User: The target is a GntR family transcriptional regulator from Lachnospiraceae.

Target sequence: MLIEIDYRDKRPLYEQISGKIEELILCGVISADEALPSVRSLAMDLSINPNTIQKAYDALEQRGLCYSVTGRGRFAASADEVLPAKKREILDELDAVVDKAAKIGMTSAELIDRVSKKMTT

Starting nanobody: EVQLLESGGGEVQPGGSLRLSCAASGFTFSDYSFSWYRQAPGKQREWVSHITKNGNTVYAESVKGRFTISRDNAKNTLYLQMSSLRAEDTAVYYCARILQILTGEVDVWGQGTLVTVKP

A model of the two together, with the target as the first chain:
Amino acid sequence: MLIEIDYRDKRPLYEQISGKIEELILCGVISADEALPSVRSLAMDLSINPNTIQKAYDALEQRGLCYSVTGRGRFAASADEVLPAKKREILDELDAVVDKAAKIGMTSAELIDRVSKKMTT
Amino acid sequence: EVQLLESGGGEVQPGGSLRLSCAASGFTFSDYSFSWYRQAPGKQREWVSHITKNGNTVYAESVKGRFTISRDNAKNTLYLQMSSLRAEDTAVYYCARILQILTGEVDVWGQGTLVTVKP
């Protein structure tokens, strides 16, 4: 099972599920227009309430990561369509972290070193 | 006939390395995605790693950084490079042709190859 639920994680289950599916779409493991499993099928495989899977799929759709076709189900969106907005979102989060770091006197050299080490692992 | 055949299993010391191979025949290898699974004695079969037909990869957390899945479409062969092996990696390893990645639906299984990590 690719989706592993961490019951120790304090995030809601639907966020863990939608986050994992998003990761797989953005890195290309789930291809554009690939059919997602039905709510019932995925809920059965994960032993999770179907309403949780429904909520995860709804969250993905609201963010443009999947789409529905009446009578056919849900399908993955293209990573090319969503990556620019996701990259902007990540850069906004980075800006917020940099602001916090600056307030406690951390230097740009410290931050750059940390980023370099993290990205080379 | 569609077949997947694993090889390369054996005994190895902790910290050691092995490379598993999965030879495919009877279908167009490049059209499909594949996973490695493993089953330790007395446990359920568990997913290890996946590679798409385009070469994108994903790993179970327990093997991330130690195992590398790869494919050679010219040789119709799937590989699993295992390093930094631990006793808990002891299992029969299976290659699988994947129909649905999220549910883990498999339509073709290999026979399996045994990996034993002994002190």

Expert: All structures here are computed rather than measured, as is every verdict on whether an edit strengthens, weakens or maintains binding.

User: Numbering each chain sequentially, the first candidate changes the binder's Gln100 to Tyr, in CDR3. The glutamine hydrogen-bonds to the backbone of target Ala35 and rests against Pro37. What happens?

Expert: The edit is predicted to be strongly deleterious, and no reliable pose emerges. A rigid ring probably cannot reproduce the glutamine's backbone hydrogen bond in the same space.

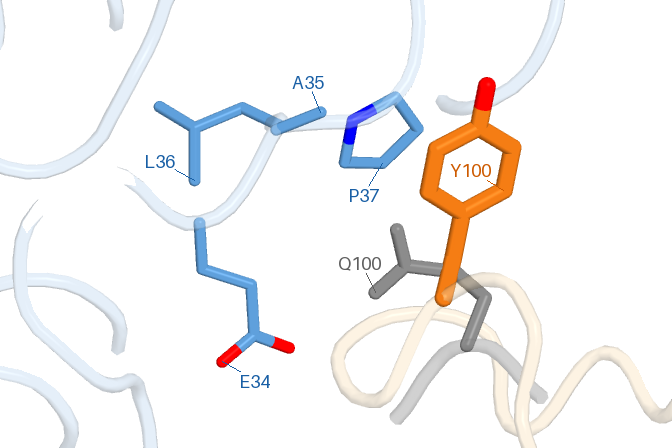
Gln100 to Tyr near target Ala35 and Pro37, with the old side chain gray, the new one orange and target residues blue. Throughout, dashed lines are the polar contacts of just the one model drawn; some don't hold up in repeat predictions, and the text doesn't count them.

User: What about Thr52 to Gln with Val58 to Lys, in CDR2? Thr52 touches target Val29, while Val58 sits against target Leu2, Leu24 and Val29.

Expert: This candidate is predicted to bind far more weakly and cannot be placed with confidence. Pushing a charged lysine into a hydrophobic patch is a plausible cause, though the two edits cannot be judged separately.

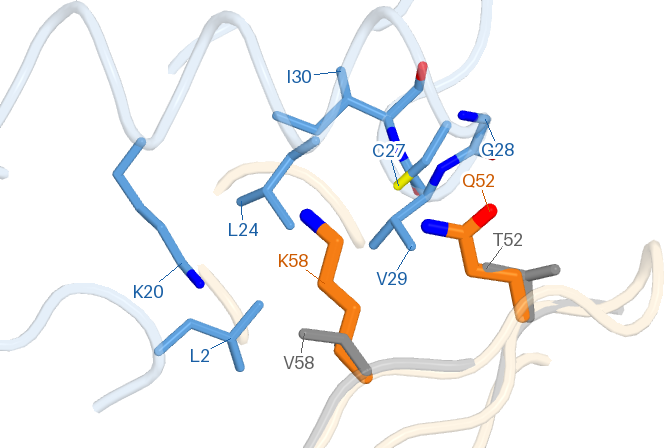
Thr52 to Gln and Val58 to Lys, laid onto the template's pose beside target Leu2, Leu24 and Val29.

User: In CDR3, Leu102 nestles among target Ile3, Ile21, Ile30 and Pro37. How does Leu102 to Phe fare?

Expert: The calculation disfavors it and gives no dependable pose. Both side chains are hydrophobic, so shape may be the issue, with a flat ring fitting this pocket less well than a branched leucine.

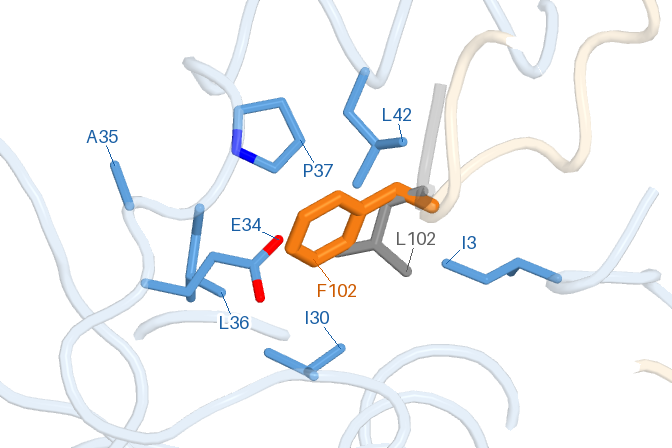
Leu102 to Phe among target Ile3, Ile30, Pro37 and Leu42.

User: Its CDR3 neighbor Ile101 contacts target Leu2. What does Ile101 to Tyr do?

Expert: The modelled interaction gets much weaker, leaving the binder's placement uncertain. Tyrosine may be too bulky for the space beside target Leu2.

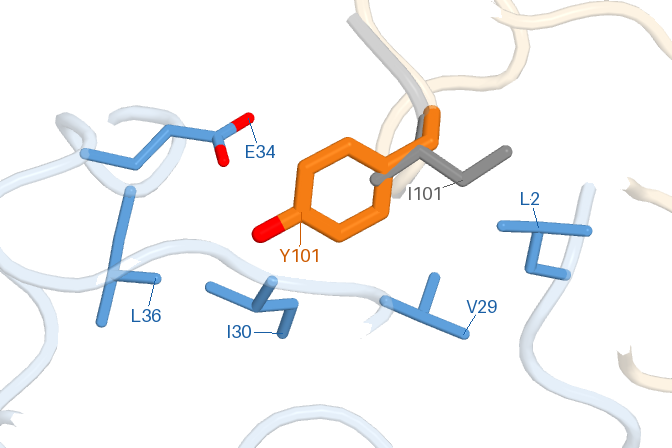
Ile101 to Tyr beside target Leu2, Val29 and Ile30.

User: Gly104, also in CDR3, makes no steady contact with the target. What about Gly104 to Gln?

Expert: That is predicted to be beneficial, and this candidate becomes the template, the design on which further edits are made. Gln104 reaches target Leu2, so the gain may come from covering surface that glycine, lacking a side chain, leaves open.

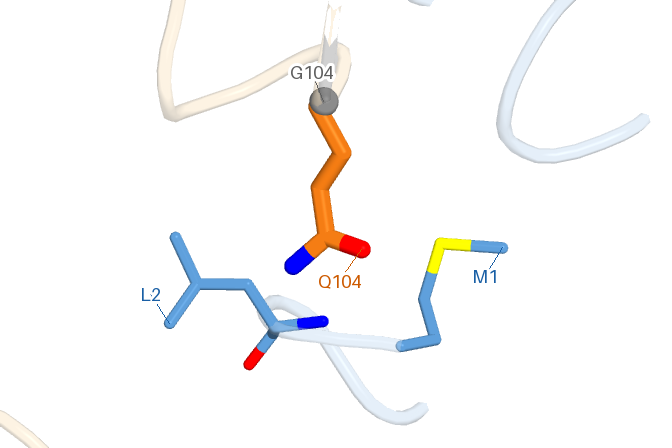
Gly104 to Gln near target Met1 and Leu2.

User: The next candidate pairs Thr52 to Asn with Asn56 to Val, in CDR2. Thr52 touches target Val29. Asn56 lies against target Gly28 and Val29 and hydrogen-bonds to the Gly28 backbone. What is the result?

Expert: It is predicted to bind more tightly, and both edits enter the template. Asn52 now hydrogen-bonds to the backbone of target Gly28 and Val29, while Val56 keeps the packing against them. The binder's Asn54 also gains a hydrogen bond to target Ser31. The pair seems to divide the work well, with an amide for the loop's backbone and a nonpolar group for its surface, but neither edit can be credited alone.

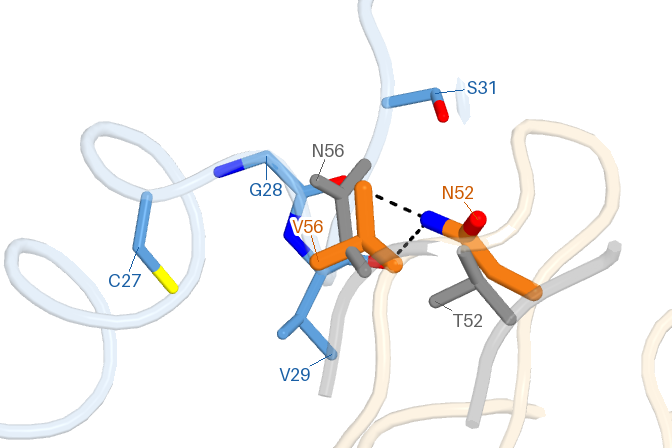
Thr52 to Asn and Asn56 to Val along target Gly28, Val29 and Ser31.

User: In this template, Gln104 rests on target Met1. How about Gln104 to Trp?

Expert: It is heavily disfavored by the calculation. Trp104 touches target Met1 and Leu2, but the binder's framework Trp47 loses its contact with Leu2. The large ring may disturb the way the target's N-terminus settles against the binder.

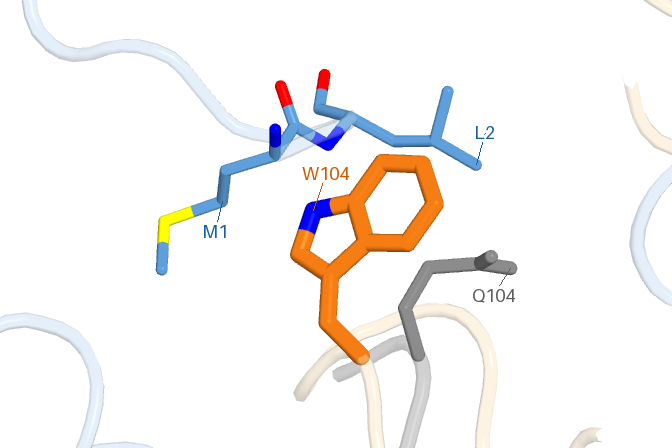
Gln104 to Trp beside target Met1 and Leu2.

User: Suppose Gln100 to Leu comes with Leu102 to Trp. Gln100 bonds to the backbone of target Ala35 and touches Pro37, and Leu102 contacts target Ile3, Ile21, Ile30 and Pro37.

Expert: Predicted binding falls sharply, with no trustworthy pose to inspect. Leucine cannot make the glutamine's side-chain hydrogen bond, and tryptophan may overfill the pocket. Either or both could be responsible.

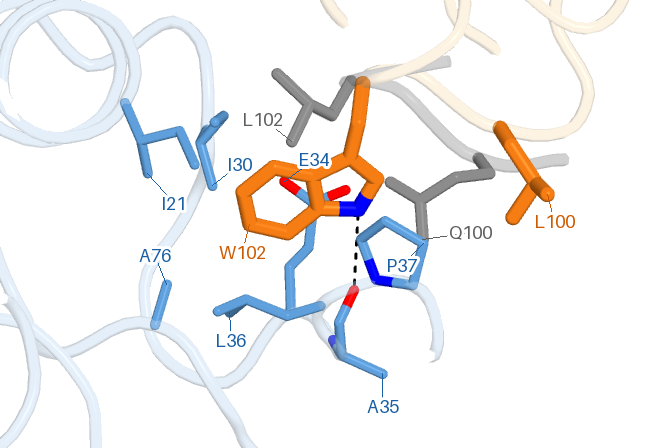
Gln100 to Leu and Leu102 to Trp near target Ile21, Ile30, Ala35 and Pro37.

User: Ile101 still sits against target Leu2. What comes of Ile101 to Met?

Expert: The modelled interaction becomes much weaker, even though Met101 reaches target Val29 and Ile30 as well as Leu2. The contacts do not explain the loss. One possibility is the cost of holding a flexible side chain still.

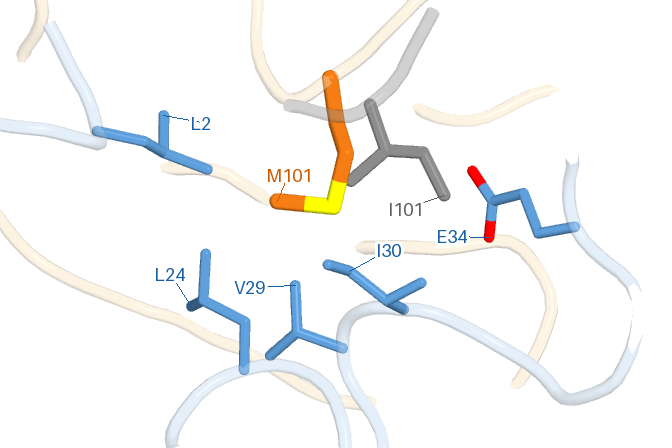
Ile101 to Met with target Leu2, Val29 and Ile30.

User: And Ile101 to Trp, at that same contact with target Leu2?

Expert: A strongly deleterious effect is predicted, and the complex has no convincing arrangement. As with tyrosine, the likely trouble is too little room for an aromatic ring.

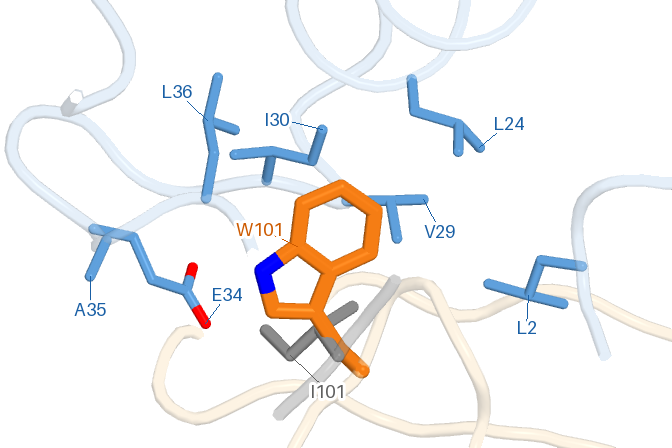
Ile101 to Trp amid target Leu2, Leu24, Val29 and Ile30.

User: Glu105 in CDR3 has no lasting contact with the target. What does Glu105 to Asp do?

Expert: It is predicted to be neutral, so the template keeps Glu105. Aspartate does not engage the target either, and shortening a side chain away from the interface while keeping its charge presumably alters little.

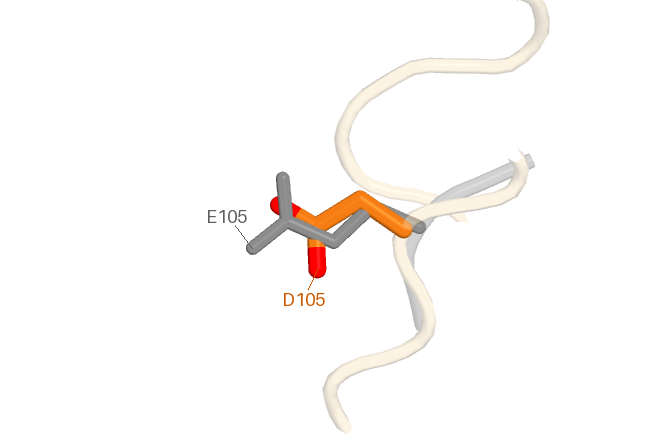
Glu105 to Asp, with no target residue close enough to be drawn.

User: Another candidate combines Ile101 to Val with Thr103 to Tyr, both in CDR3. Ile101 touches target Leu2, and Thr103 lies against target Pro37, Leu42 and Asp45. How does it compare?

Expert: It is predicted to bind much more weakly. Val101 only grazes target Leu2, Val29, Ile30 and Glu34, and Tyr103 keeps target Pro37 and Asp45 but loses Leu42. The hydrogen bond from binder Asn54 to target Ser31 disappears too. Looser packing is a reasonable explanation, though each edit's share is unknown.

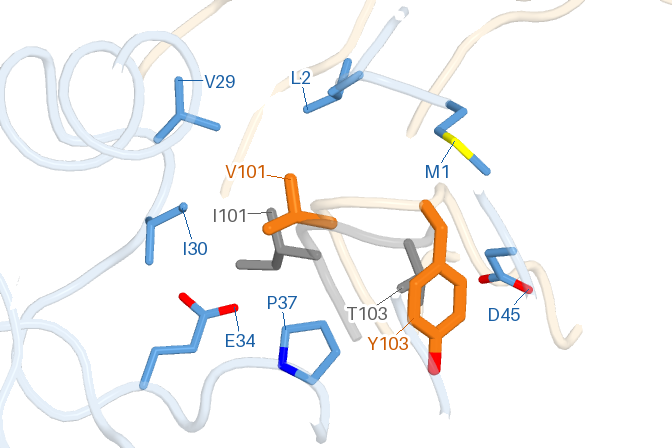
Ile101 to Val and Thr103 to Tyr near target Leu2, Val29, Pro37 and Asp45.

User: What about Thr103 to Lys, replacing the threonine that meets target Pro37, Leu42 and Asp45?

Expert: Computed binding is essentially unchanged, and Thr103 stays. Lys103 touches target Pro37, hydrogen-bonds to Ser41 and forms a salt bridge with Asp45, while binder Gln104 gains a hydrogen bond to the backbone of target Leu2. These additions may be offset by the lost Leu42 contact and the cost of stripping water from charged groups.

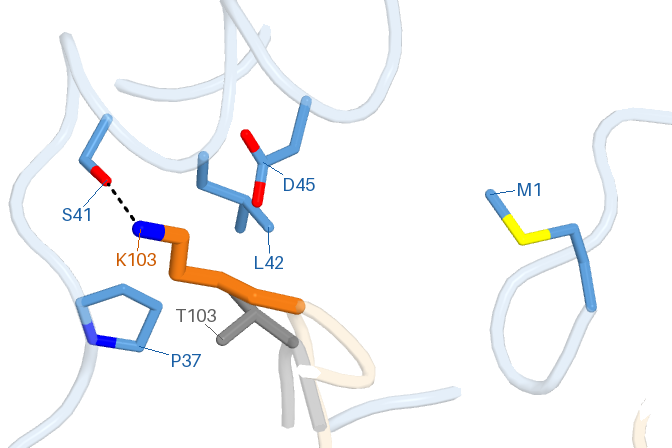
Thr103 to Lys beside target Pro37, Ser41, Leu42 and Asp45.

User: In CDR2, Asn54 hydrogen-bonds to target Ser31. How does Asn54 to Tyr turn out?

Expert: The calculation has no clear preference, so the template is unchanged. Tyr54 leans on target Ser31 without the hydrogen bond, suggesting that the bond is worth little or that packing replaces it.

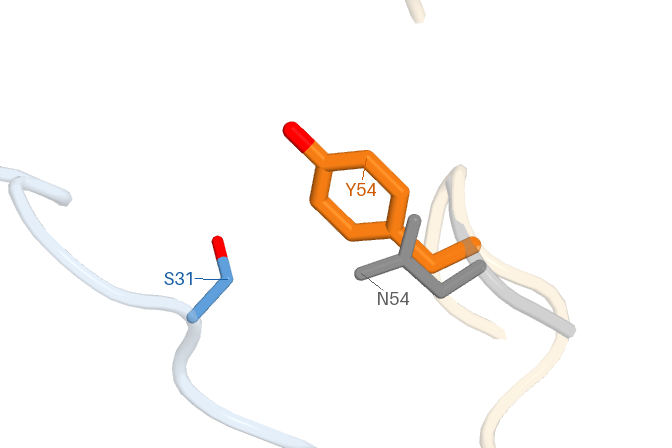
Asn54 to Tyr next to target Ser31.

User: And Asn54 to His, at the same hydrogen bond to target Ser31?

Expert: This is also predicted to be neutral, and Asn54 remains. His54 hardly brushes target Ser31, which supports the idea that this contact is dispensable.

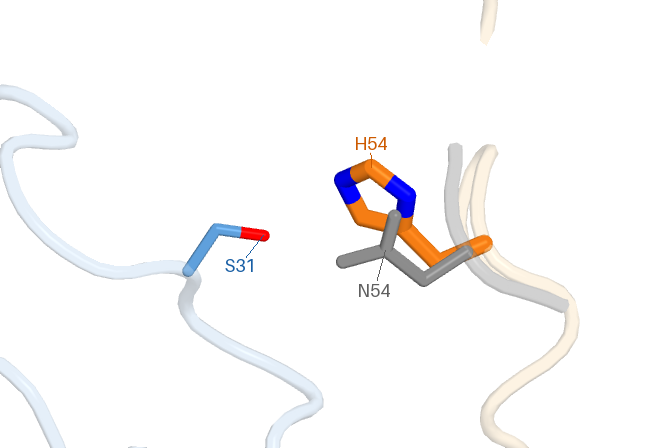
Asn54 to His next to target Ser31.

User: Consider Ile101 to Ala with Leu102 to Asp. Ile101 contacts target Leu2, and Leu102 sits among target Ile3, Ile21, Ile30 and Pro37.

Expert: The pair is strongly disfavored by the calculation, and no credible pose results. Alanine removes most of a hydrophobic side chain, and aspartate would put a charge in a nonpolar pocket. Both are plausible costs, but this candidate does not separate them.

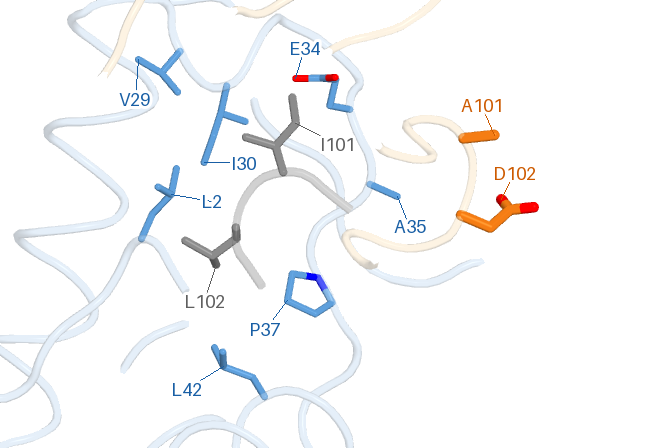
Ile101 to Ala and Leu102 to Asp, laid onto the template's pose near target Leu2, Ile30 and Pro37.

User: What does Thr103 to Glu do where the threonine touches target Pro37, Leu42 and Asp45?

Expert: The modelled interaction gets weaker. Glu103 keeps contact with target Pro37 and Asp45 and hydrogen-bonds to Ser41, but it brings a negative charge close to that of Asp45. Lysine makes similar contacts without a penalty, so repulsion is the likely cause.

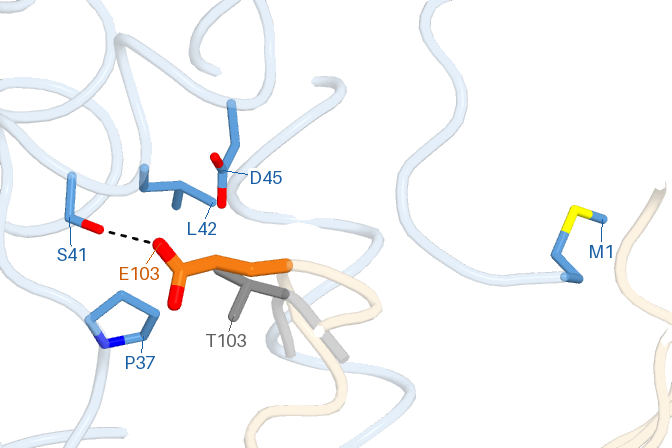
Thr103 to Glu beside target Pro37, Ser41 and Asp45.

User: How about Ile101 to Leu, again where the isoleucine meets target Leu2?

Expert: This candidate is predicted to bind more tightly and becomes the template. Leu101 contacts target Leu2 and Val29, and binder Asn52 now packs against Val29 too. Leucine is the same size as isoleucine but branches one carbon farther from the backbone, which may suit the space better. Methionine also reaches Val29 yet fares badly, so shape seems to matter more than reach.

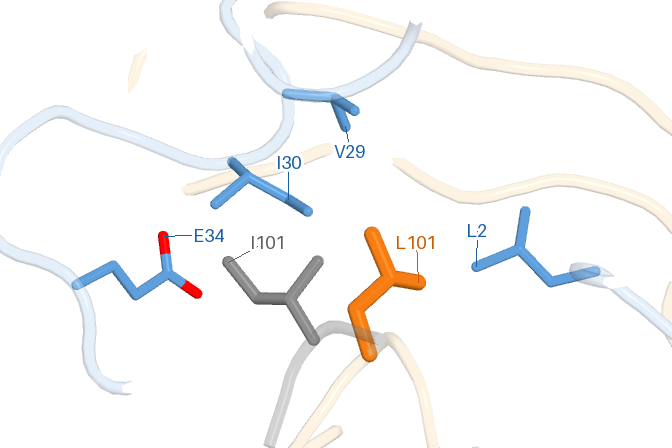
Ile101 to Leu with target Leu2, Val29 and Ile30.

User: Gln104 rests on target Met1 in this template. What follows from Gln104 to Met?

Expert: The edit is predicted to be deleterious, so Gln104 is kept. Met104 contacts target Leu2 instead of Met1, and binder Asn52 and Leu101 both lose their packing against target Val29. As with tryptophan, a more hydrophobic residue here may unsettle neighboring contacts.

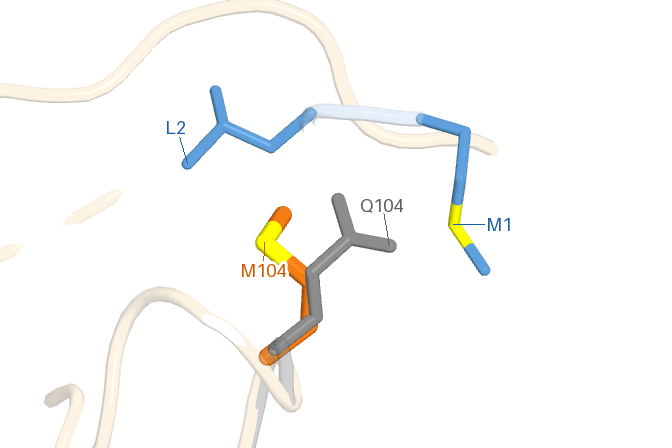
Gln104 to Met near target Met1 and Leu2.

User: Which design comes out best overall?

Expert: It is the template carrying Thr52 to Asn, Asn56 to Val, Ile101 to Leu and Gly104 to Gln. The calculation favors it by a wide margin over the starting nanobody, although confidence in its modelled interface is only moderate.

Final sequence: EVQLLESGGGEVQPGGSLRLSCAASGFTFSDYSFSWYRQAPGKQREWVSHINKNGVTVYAESVKGRFTISRDNAKNTLYLQMSSLRAEDTAVYYCARILQLLTQEVDVWGQGTLVTVKP

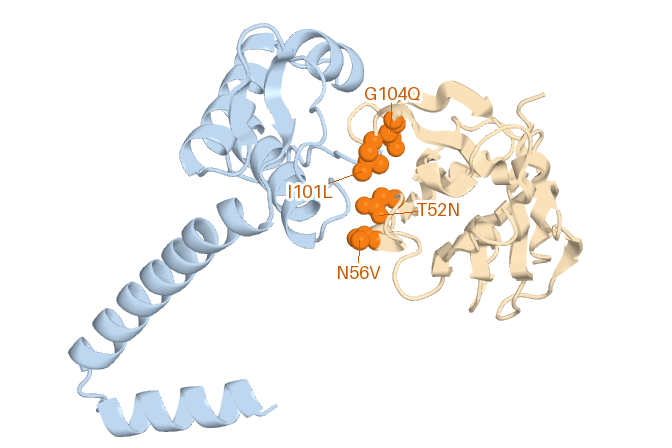
The whole final complex, with the target pale blue, the binder pale orange and the side chains that differ from the start as orange spheres.

User: What does this target want from a binder?

Expert: The predictions favor a closely fitted aliphatic center in CDR3, with Leu101 against target Leu2 and Val29, and Leu102 among target Ile3, Ile21, Ile30 and Pro37. On either side they favor amides that hydrogen-bond to the target's loop backbone: binder Gln100 to Ala35, and binder Asn52 to Gly28 and Val29, the latter assessed only together with Val56, which covers that loop. The binder's nonpolar Trp47 and Val58 lie against target Leu2, while its Gln104, beside target Met1, is preferred to glycine, methionine or tryptophan.

There is more freedom toward the edges. Binder position 54 accepts asparagine, tyrosine or histidine, 103 accepts threonine or lysine, and 105 accepts either acidic residue. The predictions argue against aromatic rings at binder positions 100 to 102, methionine at 101 and a negative charge next to target Asp45. On the weaker evidence of paired edits, they also discourage shrinking binder position 101 or placing charges at 58 and 102. Throughout, they favor side chains that fit and leave neighboring contacts intact over those that simply touch more of the target.